The target is uroporphyrin-III C-methyltransferase from Bacillales: MVIQLKRIYEETEEKEGRRVLVDGVWPRGIAKDKAKVDEWARDVAPSKQLRQWFSHDPEKFDEFKEKYKQELEQNTEQAEALDQLKQTVREQNKQVTLVFAAKEETYNHARVLKEILDRQPKDS

The starting binder is a nanobody: EVQLVESGGGLVQPGRSLTLSCAASGFIVRRLWVGWYRQAPGKQRELVAAIKGGRTTYADSVKGRFTISRDNAKNSIYLQMNSLRPEDTALYYCAAYFELLEKTYWGQGTQVTVSS

In silico complex, binder last:
């Protein structure tokens, strides 16, 4: 089983499992009752300051990963949100899709979250 | 900013006890492997004890004599050192391991000297 990444604007498919939105702000142009989002993990998202600095610049992505990981370990609300997301992934046996709005599908925070979640120990 | 501040070191006689304290700020102690390392003159820094959640680990040389504990409300860890020996003489460091960053943060250390 593999944790999937999907833009919220793409058509949903039945094998996505639990769809978790990982953006801090609700995506433009999609009503909540039509988004097919099972959970909004808004507090796991990068801070506003970090998001604005990064601006999905591929050349900043390595530094962004380091800064985002630092936020996730140092900020209480982000840390608690990450713990909950880890639990959700374990409970769903990795049948989870991380949903995001960014047009940049490779160099984004959802990819960082997938890397973190793919590396977590099964029974820790 | 991540900070670790040790206290409680000093000069004590063999067989006596000390309690070391480490106050942490900038992160949640309970969420990480945090612990104590020590470095004696001329030796490499070695793990003494560590705690994460409800799990603890100890170096063989201190088992039964030292106890690590955590106070979540004070975001602090402690090392109770009983039955101290001259071989326990070292600079004791508080450390926190950030798994996501794969980085260890260190305090400045507190000296423990066990001498007759």
């Amino acid at each position: 089983m593999v944790i999937q990444l999907k833009r919220i604007y793409e058509e949903t498919e039945e094998k996505e499992g639990r769809r978790v939105l990982v953006d801090g702000v609700w995506p433009r142009g999609i009503a909540k009752d039509k988004a097919k989002v099972d959970e909004w993990a808004r507090d796991v998202a990068p801070s506003k300051q970090l998001r604005q600095w990064f601006s999905h610049d591929p050349e900043k992505f390595d530094e962004f990963k380091e800064k985002y990981k630092q936020e996730l370990e140092q900020n209480t609300e982000q840390a608690e949100a990450l713990d909950q997301l880890k639990q959700t992934v374990r409970e769903q046996n990795k049948q989870v899709t991380l949903v995001f709005a960014a047009k940049e599908e490779t160099y984004n925070h959802a990819r960082v979250l997938k890397e973190i979640l793919d590396r977590q120990p099964k029974d820790s | 900013e991540v900070q670790l501040v040790e206290s409680g070191g000093g000069l004590v006689q063999p067989g006596r006890s000390l309690t070391l304290s480490c106050a942490a700020s900038g992160f949640i102690v309970r969420r990480l492997w945090v612990g104590w390392y020590r470095q004696a003159p001329g030796k490499q820094r070695e793990l003494v004890a560590a705690i994460k959640g409800g799990r603890t680990t100890y170096a063989d040389s201190v088992k039964g004599r030292f106890t690590i504990s955590r106070d979540n409300a004070k975001n602090s860890i402690y090392l109770q050192m009983n039955s101290l020996r001259p071989e326990d003489t070292a600079l004791y460091y508080c450390a926190a391991y950030f798994e996501l960053l794969e980085k260890t943060y260190w305090g400045q250390g507190t000296q423990v000297t066990v001498s007759s």

The site is mostly helical, lying along target residues Glu66 to Lys86 and taking in Ile116 and Arg119. Numbering is sequential along each chain and follows no antibody scheme. Every structure and every effect on binding described here comes from computation rather than experiment.

At the start, the binder's CDR3 loop supplies most of the interface. Its Phe98 rests against target Glu73 and Gln74, its Leu100 against target Lys69, Glu73 and Ile116, and its Leu101 against target Glu66 and Lys69. Binder Glu99 and Leu100 make backbone hydrogen bonds to target Glu73, and binder Glu102 forms a salt bridge with target Arg119. From CDR1, Arg31 leans on target Ala79. Each trial alters the incumbent, the best design so far, and is compared with it.

What does I28T do in CDR1?

Predicted binding is improved. Binder Ile28 only grazes target Thr76, whereas Thr28 hydrogen-bonds to target Gln74 through both backbone and side chain. Binder Arg30 also gains a hydrogen bond to target Thr76. A small hydroxyl-bearing residue seems to suit this polar patch better than a larger hydrocarbon. The variant becomes the incumbent.

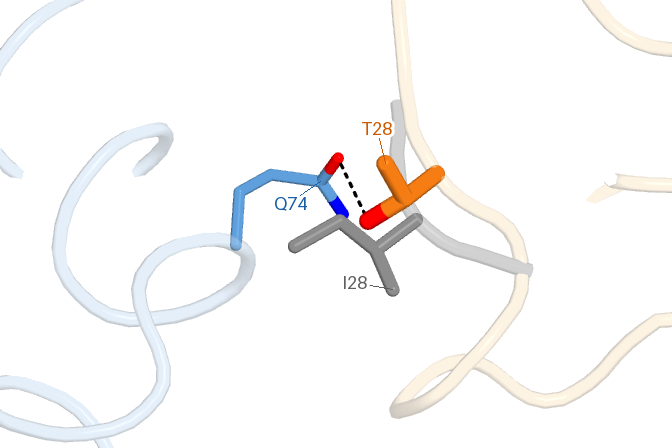
I28T beside target Gln74, with the old binder laid onto the new pose, the old side chain gray, the new one orange and the target blue. Each close-up shows one of several predicted models, with close polar atoms joined by dashes; a bond that most other predictions lack is treated as absent in the text.

How does R31K, which keeps the positive charge, fare?

It is predicted to bind more weakly and is dropped. In the incumbent, binder Arg31 touches target Ala79 and forms a salt bridge with Asp83. Lysine exchanges these contacts for a hydrogen bond to target Thr76, perhaps because its shorter side chain reaches the aspartate less easily.

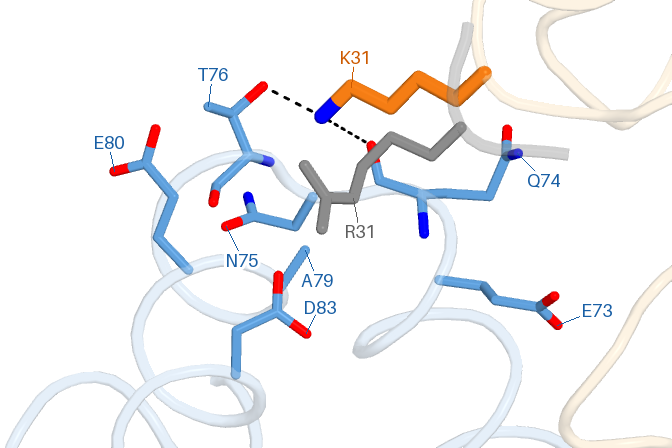
R31K with nearby target residues, including Thr76, Ala79 and Asp83.

What follows from L101V in CDR3?

The result is a predicted loss, so leucine stays. Binder Leu101 spans target Glu66, Lys69 and Gln70, while valine, a carbon shorter, no longer meets Gln70. Long polar side chains have hydrocarbon stems, and leucine probably covers them more fully.

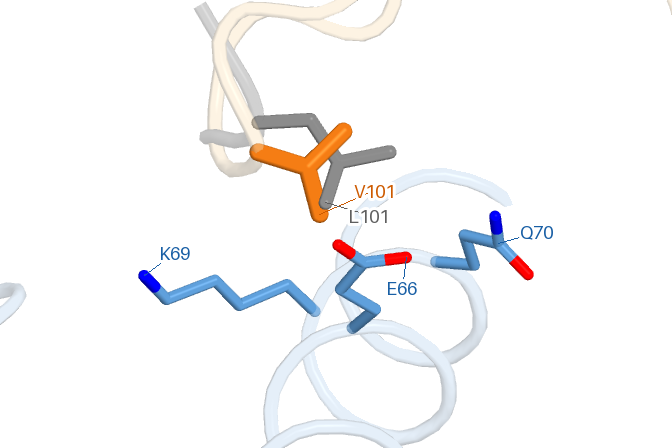
L101V against target Glu66, Lys69 and Gln70.

What happens with R30G+L32F+F98R?

Predicted binding is greatly reduced, and the incumbent stands. Beforehand, binder Arg30 hydrogen-bonds to target Thr76, and binder Leu32 and Phe98 both lie against target Glu73. The variant cannot be placed reliably on the target, so its contacts are unknown and no single substitution can be blamed.

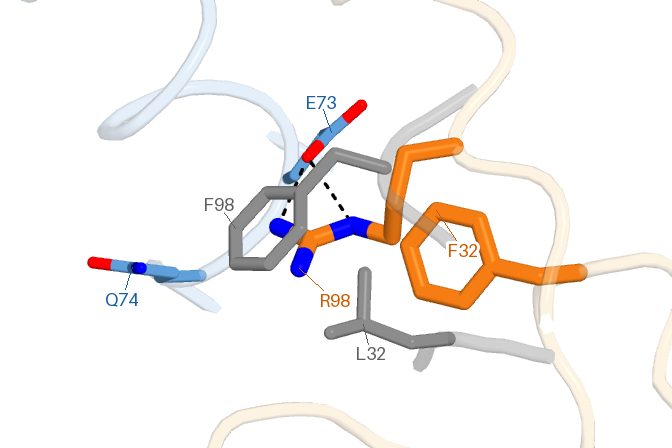
F98R and L32F near target Glu73 and Gln74.

How does R31K+W33Y+F98R compare with the incumbent?

It is less likely to bind, by the model, and is set aside. Binder Arg98 forms a salt bridge with target Glu73, and binder Leu100 gains contact with target Leu82. However, the backbone hydrogen bonds from binder Glu99 and Leu100 to Glu73 disappear, and Lys31 loses arginine's contacts with target Ala79 and Asp83. Position 33 has no lasting contact either way. The new charge pair apparently does not repay these losses.

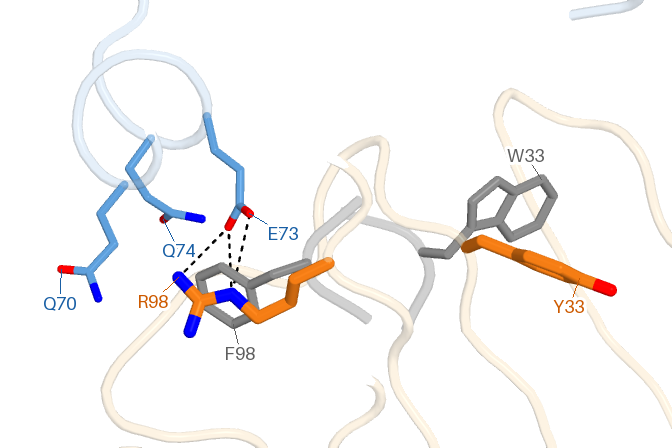
F98R and W33Y with target Gln70, Glu73 and Gln74.

What is the effect of F27H+L101H+E102D?

There is a large predicted loss, and none of the substitutions is kept. In the incumbent, Phe27 brushes target Gln74, Leu101 covers target Glu66, Lys69 and Gln70, and Glu102 pairs with target Arg119. A more polar residue at 101 and a shorter acid at 102 could disturb CDR3's fit, but without a dependable model of the complex this remains conjecture.

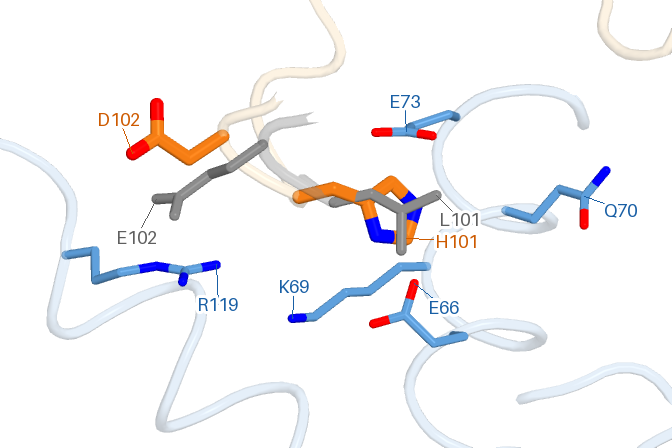
L101H and E102D with target Glu66, Lys69, Gln70, Glu73 and Arg119.

What comes of R30S by itself?

Predicted binding is reduced, so arginine remains. Binder Arg30 hydrogen-bonds to target Thr76, whereas serine makes no consistent contact. Serine can form hydrogen bonds too, but it is presumably too short to reach the target from here.

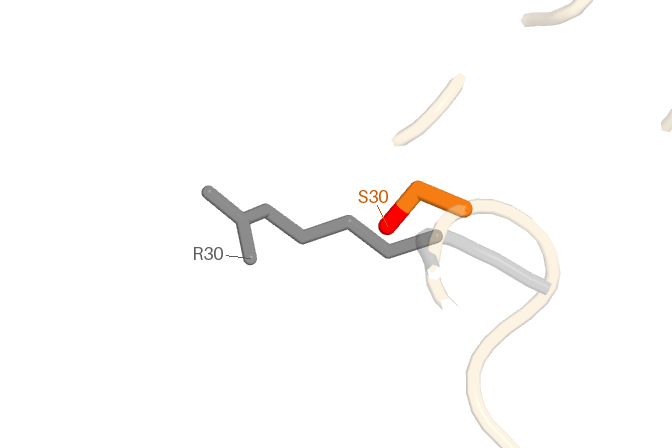
R30S, with the old binder laid onto the new pose and no target residue near enough to draw.

How does F98I, from an aromatic to a branched side chain, turn out?

The variant is predicted to bind more weakly and is discarded. Isoleucine still sits against target Glu73, as phenylalanine does, but binder Thr28 loses its side-chain hydrogen bond to target Gln74. The ring may help position the neighbouring loop, which would let a CDR3 substitution affect a CDR1 contact.

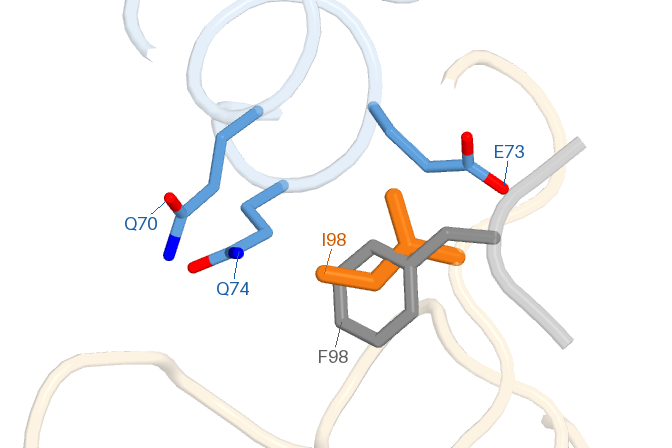
F98I beside target Gln70, Glu73 and Gln74.

Where does R30P+L32Y+F98Y lead?

This design is far less likely to bind, by the model, and the incumbent is retained. The substitutions remove the arginine that bonds to target Thr76 and enlarge binder residues 32 and 98, which adjoin target Glu73. No trustworthy binding geometry emerges. Proline's backbone restriction and crowding by the tyrosines are possible causes that this trial cannot separate.

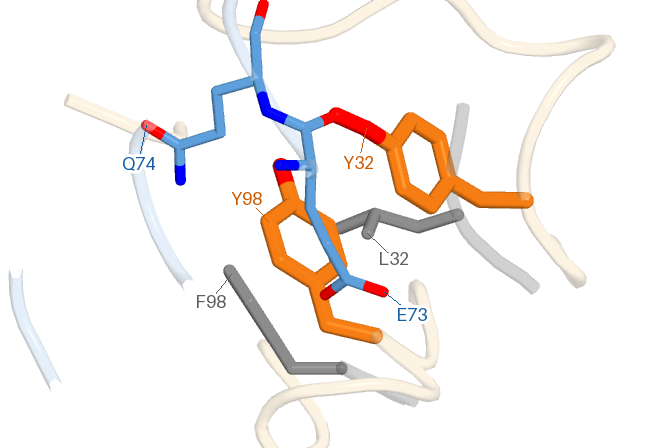
F98Y and L32Y near target Glu73 and Gln74.

What does W33Y do alone?

Predicted binding is essentially unchanged, and the incumbent keeps Trp33. Neither aromatic residue holds a persistent contact with the target, which plausibly explains the tolerance. It also suggests that the predicted loss with R31K+W33Y+F98R stems mainly from the other substitutions.

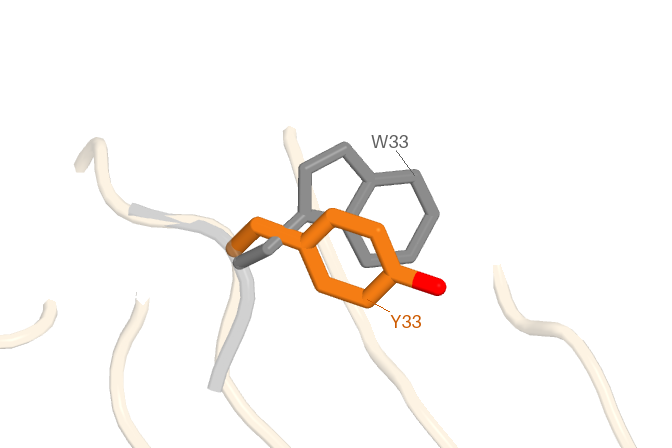
W33Y, with no target residue close enough to be shown.

What about T28K+W33Y+F98Y?

The combination gives a predicted loss and is not adopted. Binder Lys28 keeps the backbone hydrogen bond to target Gln74 but lacks the one made by threonine's side chain. Binder Tyr98 touches target Gln70 as well as Glu73, while Tyr33 stays out of the interface. Since W33Y alone is about neutral, position 28, position 98 or both are the likelier source.

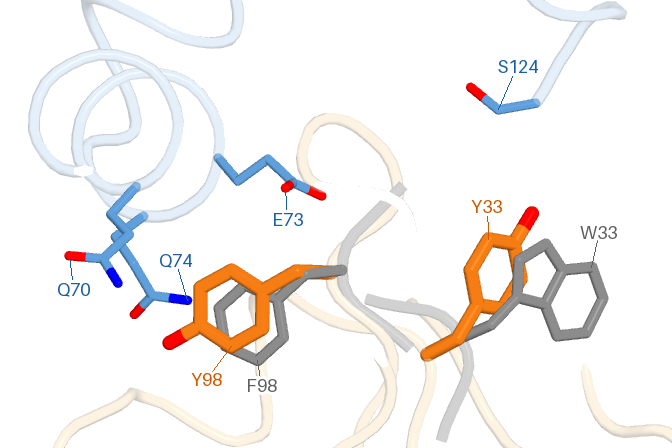
F98Y and W33Y with target residues including Gln70, Glu73 and Gln74.

How does R30G behave as a single substitution?

Predicted binding is reduced, leaving the incumbent in place. Like serine, glycine gives up the hydrogen bond to target Thr76 and offers no contact in return. The predicted loss is smaller than with R30G+L32F+F98R, suggesting that the substitutions at binder positions 32 and 98, singly or together, add to the cost there.

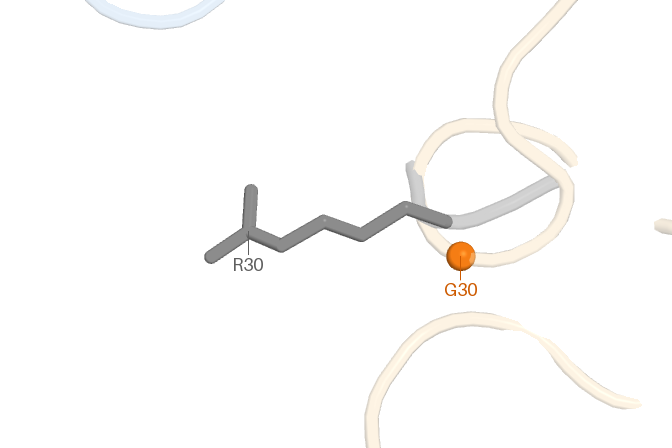
R30G, with the old binder superposed on the new pose and no target residue within drawing range.

What results from R31T+L32W+E99F?

The variant is predicted to bind far more weakly and is rejected. It replaces binder Arg31, which meets target Ala79 and Asp83, along with binder Leu32 and Glu99, which engage target Glu73 through packing and a backbone hydrogen bond respectively. Bulky rings may fit poorly around Glu73, but the modelled placement is too uncertain to show this.

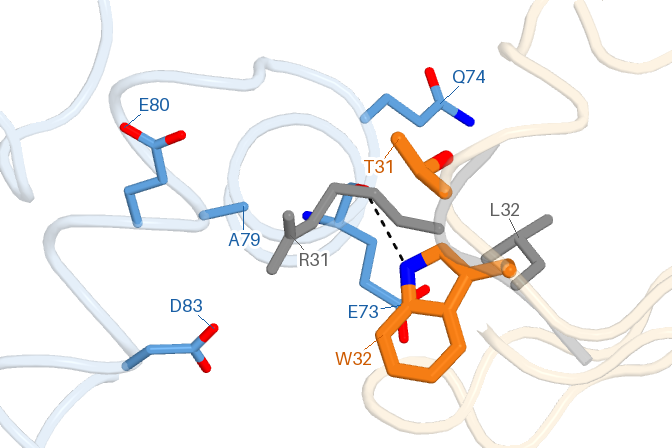
L32W and R31T with target Glu73, Gln74, Ala79, Glu80 and Asp83.

How do the conservative substitutions R31K+L100V+E102D add up?

They amount to a predicted loss and are not carried forward. Binder Val100 gives up target Leu72 but adds Leu82 and a backbone hydrogen bond to Arg119, and binder Asp102 preserves the salt bridge. Binder Lys103 now pairs with target Glu66, and binder Tyr105 bonds to target Gln70, which Leu101 no longer touches. In CDR1, Lys31 trades target Ala79 and Asp83 for Thr76, Arg30 loses its hydrogen bond, and Thr28 loses its side-chain bond. New contacts around CDR3 seem not to offset what is lost.

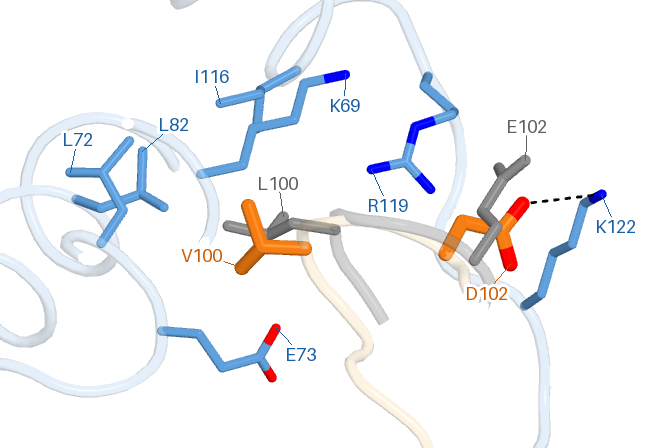
L100V and E102D among target residues including Leu72, Leu82, Ile116 and Arg119.

What does V29I+R30L+R31L do to the design?

Predicted binding is greatly improved, and this variant becomes the incumbent. Binder Leu31 settles against target Glu73 and Gln74, abandoning arginine's contacts with Ala79 and Asp83. Binder Leu30 only skims target Thr76, and Ile29, like the valine before it, has no stable contact. Binder Thr28 exchanges its side-chain hydrogen bond for packing against target Gln74. Nonpolar contact on the patch that binder Phe98 also covers may be worth more than exposed polar bonds, which compete with water. The substitutions arrive together, however, so none can take the credit alone.

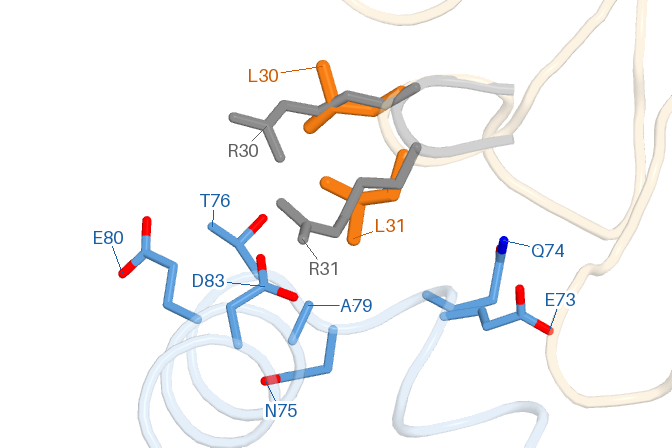
R31L and R30L with target residues including Glu73, Gln74, Thr76, Ala79 and Asp83.

How does T28I+L31R+F98R fare against this incumbent?

It brings a large predicted loss and is dropped. Binder Ile28 retains only the backbone hydrogen bond to target Gln74, and binder Arg31 leaves target Glu73 and Gln74 for Ala79. Binder Arg98 replaces the ring's packing with a salt bridge to target Glu73. As with R31K+W33Y+F98R, binder Leu100 gains target Leu82 while the backbone bonds from Glu99 and Leu100 to Glu73 vanish. That recurrence suggests that Arg98 displaces the loop, although F98R is never tested alone.

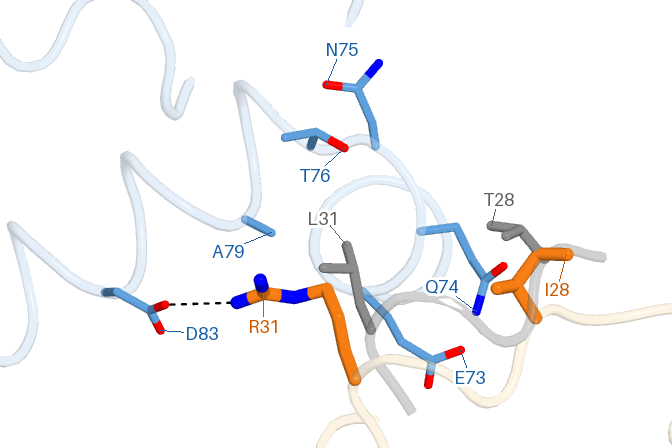
L31R and T28I with target residues including Glu73, Gln74, Thr76 and Ala79.

The best design overall carries I28T+V29I+R30L+R31L: EVQLVESGGGLVQPGRSLTLSCAASGFTILLLWVGWYRQAPGKQRELVAAIKGGRTTYADSVKGRFTISRDNAKNSIYLQMNSLRPEDTALYYCAAYFELLEKTYWGQGTQVTVSS

It is predicted to bind far more tightly than the starting nanobody, with moderate confidence in the modelled interface.

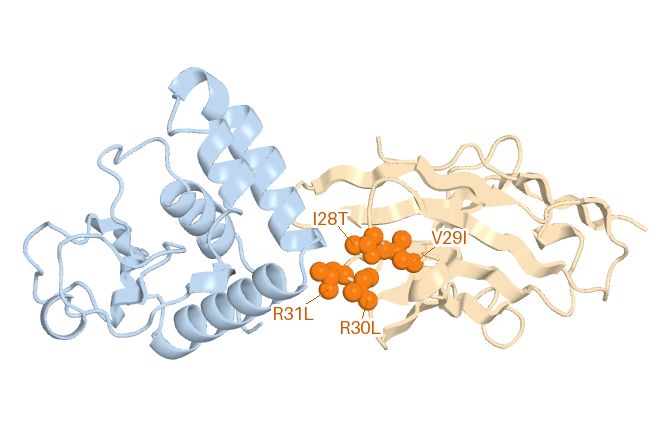
The whole final complex, with the target pale blue, the binder pale orange and the side chains that differ from the start as orange spheres.

The predictions favor a binder that covers target Glu73 and Gln74 with uncharged side chains: threonine at 28, leucine at 31 and phenylalanine at 98. Leu31 is supported only together with Ile29 and Leu30. In CDR3, they favor keeping the backbone hydrogen bonds from positions 99 and 100 to target Glu73, leucines at 100 and 101 against the helical surface around target Lys69, and an acidic residue at 102 opposite target Arg119. Binder position 33 accepts either tryptophan or tyrosine.

They disfavor very small residues at binder position 30, lysine at 31, valine at 101 and isoleucine at 98, as well as the tested combinations that put arginine at 98 or an aromatic ring at 32. Although this site is rich in charges, close packing around target Glu73 and Gln74 with the backbone bonds intact appears to do more for predicted binding than extra salt bridges.